# Designing an antibody Fv against an Alcaligenes faecalis lipoprotein

Target, a J517_1871 family lipoprotein: MRIFGALVVTAALSGCASPLDDMLNNRYAEVVPVAPSADIVGTWTGTAGPYLMTIQINADGRGVSCWSFLEKNALGSTKYSNGRLYFQDGASYELKRSGDKLLGDSGYTGAKVVVFVPDGNLIEASPYCKNNMS

Starting Fv, with heavy (H:) and light (L:) chains each numbered sequentially: VH: EVQLVQSGGDLVQPGGSLRLSCAVSGFTISSYAMTWVRQAPGRGLEWVSLIIPGDITSYADSVKGRFTISRDNSKNTLYLQMNSLRVEDTAVYYCARDLFRFLLQGAFAYWGQGTLVTVSS VL: DIQMTQSPSALSASVGDRVTITCQASQDISDLLNWYQQKPGKAPKLLIYDADTLHTGVPSRFSGGGSGTDFTFTISSLQPEDIATYYCHQVTPRSITFGQGTKVELK

Modelled complex:
């Protein structure tokens, strides 16, 4: 689906993302996974606002995500392509290594960059995610 | 410009039911996380319930199974249905909105005026 | 659940004094801590979120700091309108809880 109209098209084309825009224009099925650099491959856990999120990024660019907040949990698939990790709901993070951490940036207004730590043993993951990602 | 106007507080007997309302203006209710927080007389703040975009709901253990948070997007109104009320549910109940659109920040920047619920025989 | 313990539970101070309130979380909550002000008969007012970020319109005499389990809230120069009860608050993957409150009074 294409966006038409001068006022709205300019804002959308500038790359100001929102959860609503990503939900309406969910392109996850169209993403072709691309192998990431070796320093991104692995299992990572971080806090995205109040959500605890664990991601597994495989060498082929495919992966798994798991979210926990209170008693609510969600498990899903991910695809990595060209510096971004895509989630099934249409959200994505631009990924960047910073020291021993992995930074995920949604670009959403108000959202902070997610700071992921290495979590290969799922120690930082929620109990649900540890049980369902291993 | 953001306003949250509460109603529905009352005196009820133990075991009774009550529905609180929080009519909002200046924003679209479905776009934000909304919460109920209560305060017993002379006591501190206690979180009660949360509803986030997508109508995913959560509850404090003390009210789980008895209270239901919901919203009606056509009326721009948040509700708290309280069933099987107990004396310890006596409190001023506040509705509040989260800071950012579409996110759960968990910082409640906009509050209703509060409404008193008294549970007494 | 994550318990939030404020200290002190009450204090008295003079106008112009520096006031400091602490909040200790029973578990690591990163920087996911808010501070609210509540005056008698009124709803809470958000002052600070993410431990140290002032909400829009909040006077600069208010500040916050800390991360992990130990947090501070400071009023650099107490004003008469700052007489209130102050609450810390956390929203994390594990729980949503408030501190018990700190009542600030004039001497």
């Amino acid at each position: 689906m294409r966006i038409f109209g001068a006022l709205v098209v300019t804002a959308a084309l500038s790359g100001c993302a929102s959860p609503l825009d990503d939900m309406l224009n969910n392109r996850y099925a169209e993403v072709v996974p691309v192998a990431p650099s070796a320093d991104i491959v692995g299992t990572w856990t971080g806090t995205a606002g109040p959500y605890l999120m664990t991601i597994q990024i495989n060498a082929d660019g495919r992966g798994v995500s798991c979210w926990s907040f209170l008693e609510k949990n969600a498990l899903g698939s991910t695809k990595y392509s060209n510096g971004r990790l895509y989630f099934q709901d249409g959200a994505s993070y631009e990924l960047k290594r910073s020291g021993d951490k992995l930074l995920g940036d949604s670009g959403y207004t108000g959202a902070k960059v997610v700071v992921f730590v290495p979590d290969g043993n799922l120690i930082e993951a929620s109990p649900y995610c540890k049980n369902n990602m291993s | 410009e953001v306003q949250l106007v509460q109603s529905g507080g009352d005196l009820v007997q133990p075991g009774g039911s009550l529905r609180l309302s929080c009519a909002v203006s200046g924003f679209t209710i479905s776009s934000y996380a909304m919460t109920w927080v209560r305060q017993a007389p002379g006591r501190g703040l206690e979180w009660v319930s949360l509803i986030i975009p997508g109508d995913i709901t959560s509850y404090a253990d003390s009210v789980k199974g008895r209270f239901t948070i919901s919203r009606d997007n056509s009326k721009n109104t948040l509700y708290l249905q309280m069933n099987s009320l107990r004396v310890e549910d006596t409190a001023v109940y506040y509705c509040a909105r989260d800071l950012f659109r579409f996110l759960l920040q968990g910082a409640f920047a906009y509050w209703g005026q509060g409404t008193l619920v008294t549970v007494s025989s | 659940d994550i318990q939030m313990t404020q200290s002190p539970s009450a204090l008295s101070a003079s106008v112009g004094d520096r006031v400091t309130i602490t909040c200790q979380a029973s578990q690591d909550i990163s920087d996911l801590l808010n501070w609210y002000q509540q005056k008698p008969g009124k709803a809470p007012k958000l002052l600070i979120y993410d431990a140290d970020t002032l909400h829009t319109g909040v006077p600069s005499r208010f500040s916050g700091g800390g991360s992990g389990t130990d947090f501070t809230f400071t009023i650099s120069s107490l004003q008469p309108e700052d007489i209130a009860t102050y609450y810390c608050h956390q929203v994390t993957p594990r729980s949503i809880t408030f501190g018990q409150g700190t009542k600030v009074e004039l001497k």

All structures and changes in binding here are computed, not measured.

## Design 1

If H:S58N and H:L103F are tested together, they should come out ahead of the starting Fv, the initial reference. In CDR-H2, H:S58 only grazes target residues L70, E71 and K72, whereas the larger asparagine packs against L70. In CDR-H3, H:F103 keeps the leucine's contacts with G110 and A111, small residues that plausibly leave room for a flat ring. H:K64 also gains a salt bridge to the target's E71. Either replacement could be responsible, and both enter the reference.

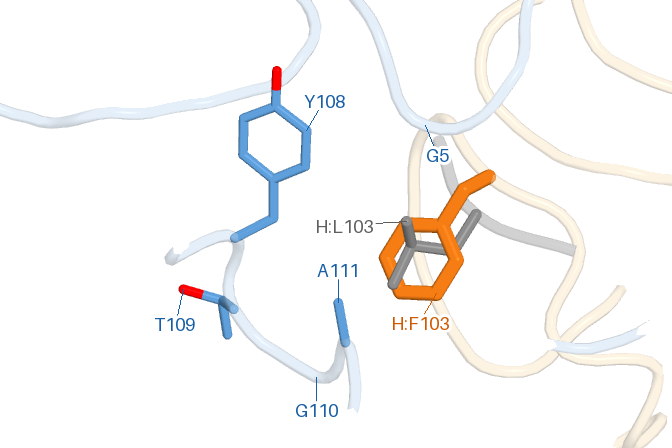
H:L103F near target T109, G110 and A111, with the old side chain gray, the new one orange and the target's residues blue. Throughout, dashed lines are the polar contacts of just the one model drawn; the discussion ignores those that don't recur across predictions.

## Design 2

Put simply, H:Y59Q with L:D50E is predicted to make this binder stick less tightly than the reference. Neither H:Y59 nor its replacement touches the target steadily. In CDR-L2, L:E50 packs against the target's K112 and forms a salt bridge with it, just as the shorter aspartate does. The contacts do not explain the loss, and the reference stays.

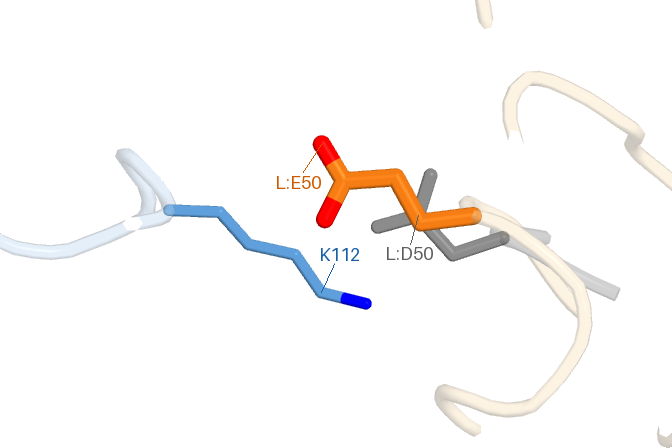
L:D50E beside target K112.

## Design 3

The variant with H:G54T and L:D31G is predicted to bind less avidly than the reference. H:54, in CDR-H2, merely trades a glancing contact with the target's I3 for one with R2. In CDR-L1, glycine removes the carboxylate through which L:D31 pairs with target K112. The missing salt bridge is the readiest explanation, although moving a glycine out of one loop and into another may also alter their shapes. Neither replacement is kept.

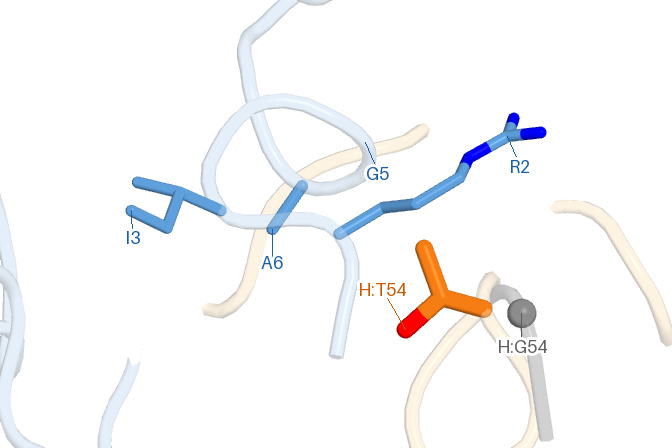
H:G54T near target R2, I3, G5 and A6.

## Design 4

Judged against the reference, H:F102Y with H:L104Y confers greatly diminished predicted binding. In the reference, these CDR-H3 residues cover separate, largely nonpolar patches of the target: H:F102 meets P19 and L20, and H:L104 meets P50, Y51 and F69. The variant cannot be placed on the target with confidence, so its contacts are unknown. Burying hydroxyl groups may be costly here, as may the extra bulk at H:104. Both replacements are dropped.

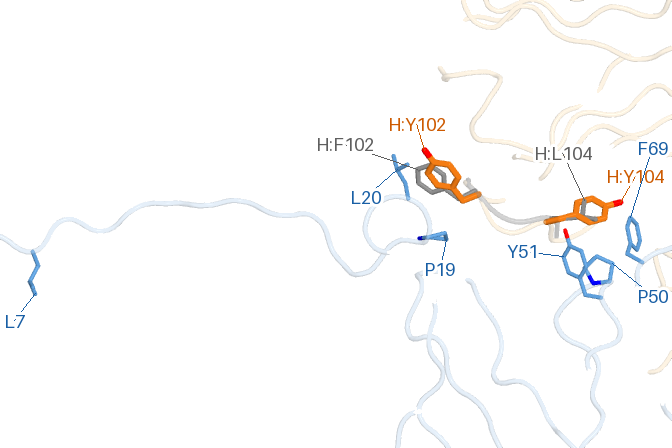
H:F102Y and H:L104Y with target P19, L20, P50, Y51 and F69.

## Design 5

If H:P53S and L:L32F are tested, they should come out level with the reference. In CDR-H2, H:P53 has no steady contact, while the serine makes a backbone hydrogen bond to target R2. In CDR-L1, the ring of L:F32 retains the leucine's contact with G49 and reaches T47. H:W47 also settles against the target's L70. These extra contacts bring no net predicted gain, so the reference is unchanged.

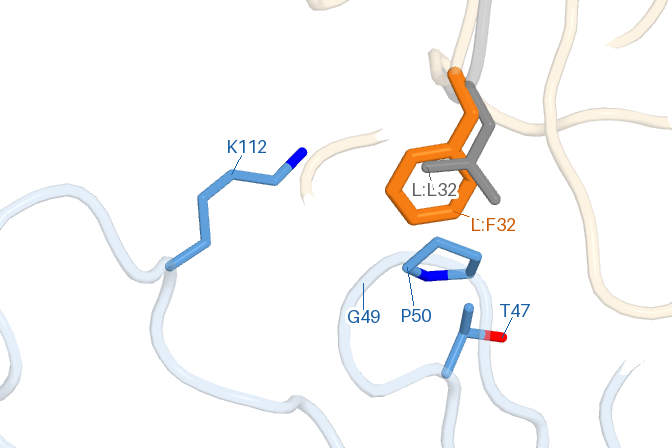
L:L32F near target T47, G49, P50 and K112.

## Design 6

H:I52S with H:R101N is predicted to make this binder stick much more tightly than the reference. H:52, in CDR-H2, only brushes the target's Y51 before and after, and H:101, in CDR-H3, has no steady contact in either form. Elsewhere, H:W47 gains packing on target L70, while the H:K64 salt bridge to E71 and the L:L32 contact with G49 disappear.

These contacts do not account for so large a gain. The smaller side chains may let the loops settle better, or removing arginine may ease repulsion from a site bearing R2 and K112. Both replacements are carried forward.

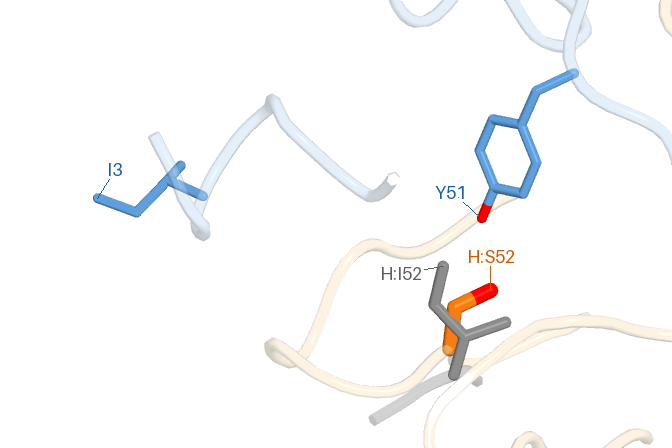
H:I52S near target I3 and Y51.

## Design 7

The variant with L:S30D and L:P93R is expected to bind more avidly than the new reference. L:S30, in CDR-L1, has no steady contact, and the aspartate just grazes target T47. In CDR-L3, L:P93 packs against P50, Y51 and L52 and shares a backbone hydrogen bond with L70. L:R93 keeps that bond, adds another to the backbone of P50, and packs against L52 and S68, although L:I96 loses contact with target F69.

Unlike proline, arginine has a backbone NH to donate, so the benefit may lie in the main chain more than in the charge. The aspartate's share is unknown, and both join the reference.

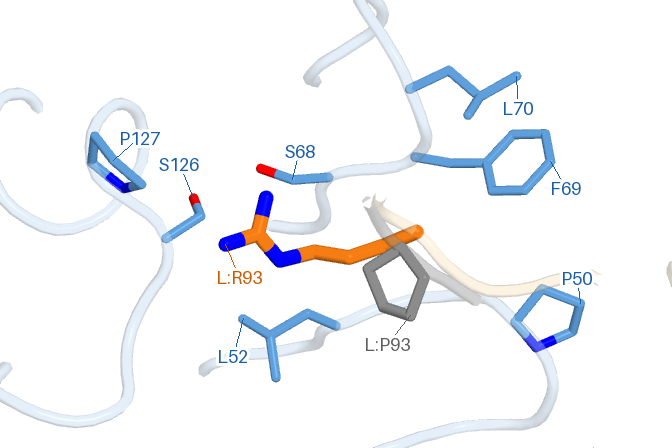
L:P93R among target P50, L52, S68, F69 and L70.

## Design 8

Against this reference, H:N58P with L:D30E confers diminished predicted binding. H:N58 now packs against target F69 and L70 and hydrogen-bonds to E71. Proline keeps only the L70 contact, and neighboring H:T57 loses its backbone hydrogen bond to K72. Meanwhile, the longer L:E30 packs against and hydrogen-bonds to T47, and H:K64 regains its salt bridge to E71. The disruption in CDR-H2 probably outweighs these gains, and the pair is discarded.

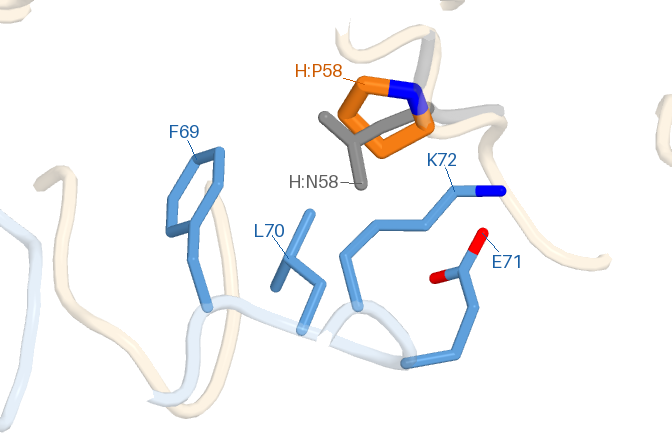
H:N58P beside target F69, L70, E71 and K72.

## Design 9

If H:L104Y and H:Q105P are tested, they should come out behind the reference. H:Y104 keeps target P50 and Y51 but exchanges F69 for A48 and G49. H:P105 packs against P50 and F69, where the glutamine only skims P50 and G110. Their neighbors swap places: H:F102 moves from P19 to G110 and A111, and H:F103 does the reverse. A bulkier side chain beside a rigid proline seems to push CDR-H3 into a poorer fit. The reference stands.

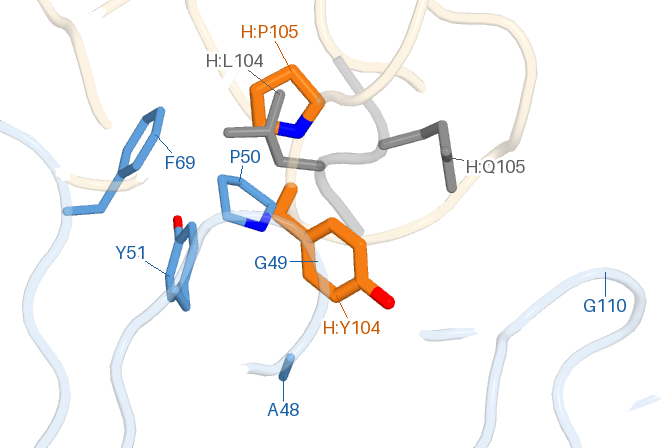
H:L104Y and H:Q105P near target A48, G49, P50, Y51 and F69.

## Design 10

H:S30N with L:V91I is expected to leave this binder sticking about as tightly as the reference. H:30, in CDR-H1, makes no steady contact either way. In CDR-L3, L:I91 packs against target P50 and F69 just as valine does, and L:R93 additionally reaches S126. This nonpolar spot appears to accept an extra methylene without rewarding it. Neither replacement is adopted.

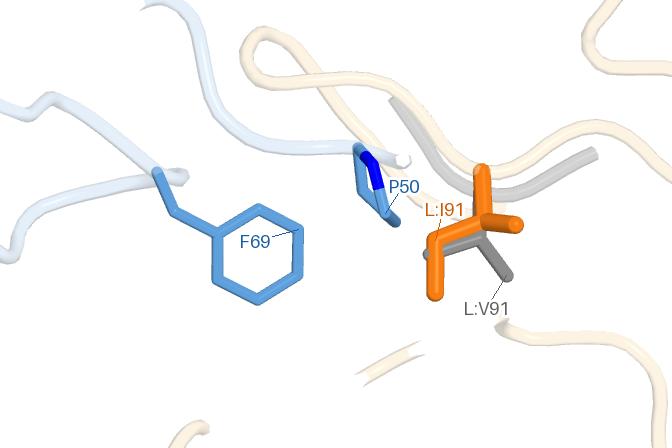
L:V91I against target P50 and F69.

## Design 11

The variant with H:Q105P and L:V91I is predicted to bind far less avidly than the reference. Both H:Q105 and L:V91 lie by the target's P50, but no reliable model of the new complex emerges. Since L:V91I is tolerated in design 10, suspicion falls on the proline, which may constrain CDR-H3 or compete with the isoleucine for space at P50 and F69. The reference remains.

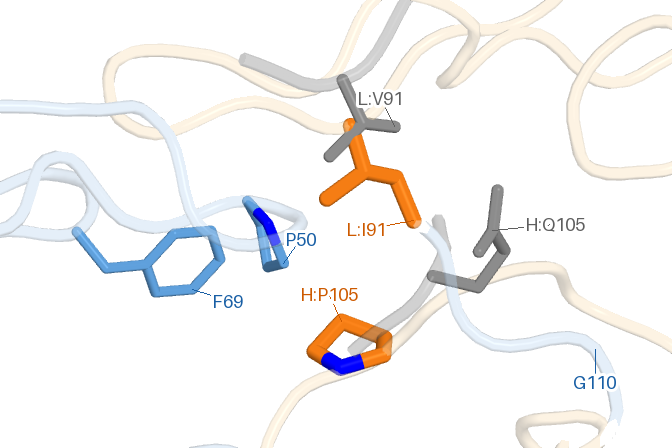
L:V91I and H:Q105P near target P50, F69 and G110.

## Design 12

Compared with the reference, H:L104Y with L:V91I confers sharply diminished predicted binding. Each keeps its target partners: P50, Y51 and F69 for H:104, and P50 and F69 for L:91. L:R93 gains S126, but H:F103 loses G110 and L:I96 loses L70. Enlarging both side chains over one patch may pry neighboring contacts apart. Tyrosine is the likelier cause, since every design containing H:L104Y fares worse, although it never appears alone. The pair is not kept.

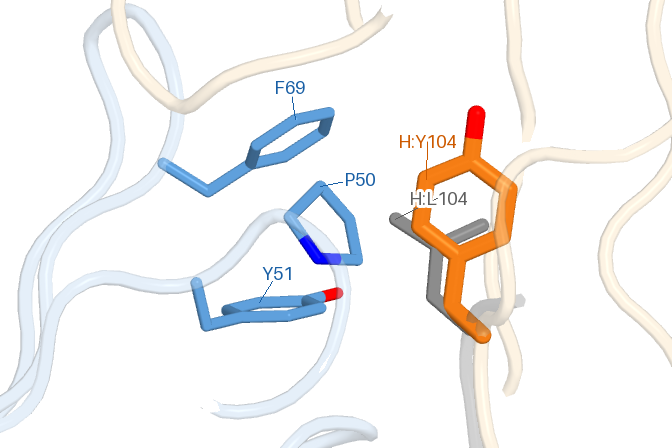
H:L104Y against target P50, Y51 and F69.

## Design 13

If H:P53L and L:V91I are tested, they should come out about level with the reference. H:P53 lightly touches the target's R2, whereas leucine packs against G5. L:I91 again preserves the P50 and F69 contacts, and L:R93 again reaches S126. Together with design 5, this suggests that H:53 is a permissive edge position where added contact earns little. The reference is retained.

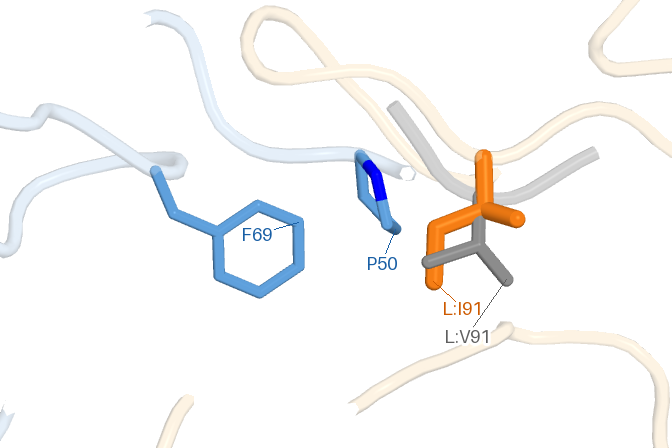
L:V91I beside target P50 and F69.

## Design 14

L:D50Q with L:T92F is predicted to make this binder stick far less tightly than the reference. L:D50 forms a salt bridge to target K112, which neutral glutamine cannot do. L:T92, in CDR-L3, sits at the margin of P50, F69 and L70, where a phenyl ring may not fit. The variant's placement is too uncertain to tell lost charge from crowding, and both replacements are set aside.

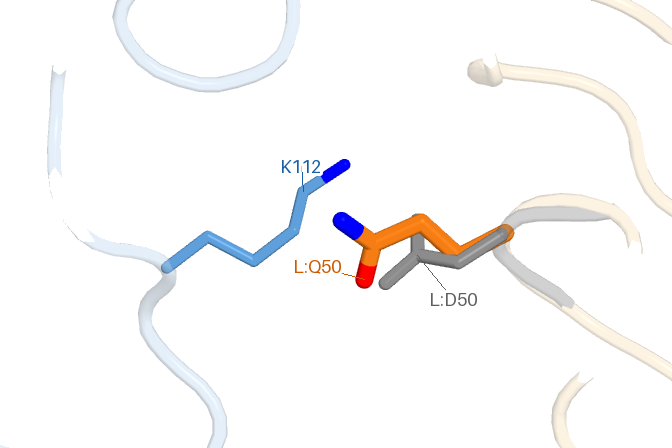
L:D50Q near target K112, with the variant laid onto the earlier design's pose.

## Design 15

The variant with H:I56Q and L:V91N is expected to bind much less avidly than the reference. H:I56, in CDR-H2, packs against target W67 and K72, and L:V91 against P50 and F69. No dependable bound arrangement is found for the variant. Both replacements put a polar amide in place of a branched hydrocarbon, and such groups are costly to bury without hydrogen-bond partners. Either could cause the loss, and neither is kept.

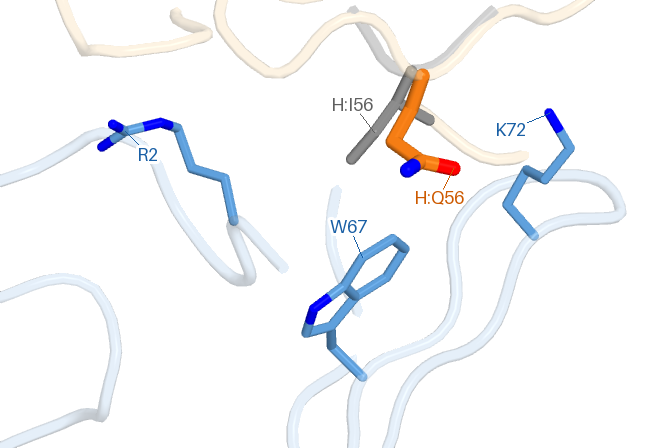
H:I56Q near target R2, W67 and K72, with the variant laid onto the earlier design's pose.

## What this target wants from a binder

The best overall is design 7, carrying H:I52S, H:S58N, H:R101N, H:L103F, L:S30D and L:P93R. Its interface is modelled with confidence, and it is predicted to bind far better than the starting Fv.

Final sequence: VH: EVQLVQSGGDLVQPGGSLRLSCAVSGFTISSYAMTWVRQAPGRGLEWVSLISPGDITNYADSVKGRFTISRDNSKNTLYLQMNSLRVEDTAVYYCARDLFNFFLQGAFAYWGQGTLVTVSS VL: DIQMTQSPSALSASVGDRVTITCQASQDIDDLLNWYQQKPGKAPKLLIYDADTLHTGVPSRFSGGGSGTDFTFTISSLQPEDIATYYCHQVTRRSITFGQGTKVELK

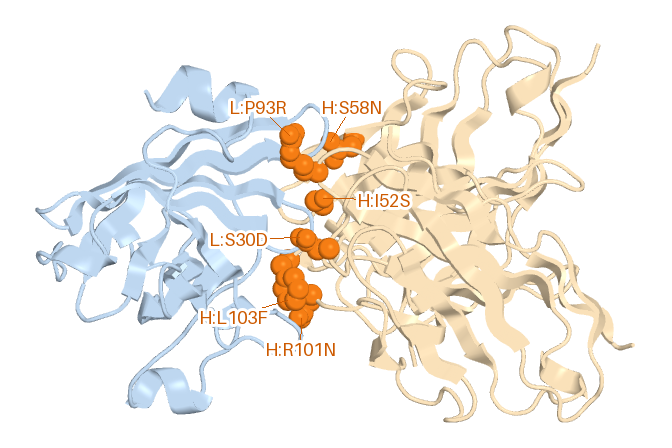
The whole final complex, with the target pale blue, the binder pale orange and side chains that differ from the start as orange spheres.

The predictions favor a compact nonpolar center over the target's P50, Y51 and F69, with leucine at H:104 and valine or isoleucine at L:91. Around it, H:F102 covers P19, L20 and M23, H:F103 covers F4, G110 and A111, and H:I56 covers W67 and K72.

They also favor aspartates at L:31 and L:50 facing K112, asparagine at H:58 reaching E71, and backbone hydrogen bonds from H:T57 to K72 and from L:R93 to P50 and L70. The largest predicted gain comes with small, neutral residues at H:52 and H:101, which hardly touch the target.

Because replacements come in pairs, individual effects remain inferences. Even so, the predictions argue against tyrosine at H:104, proline at H:58 or H:105, polar groups on the nonpolar patches, and removing the acids near K112.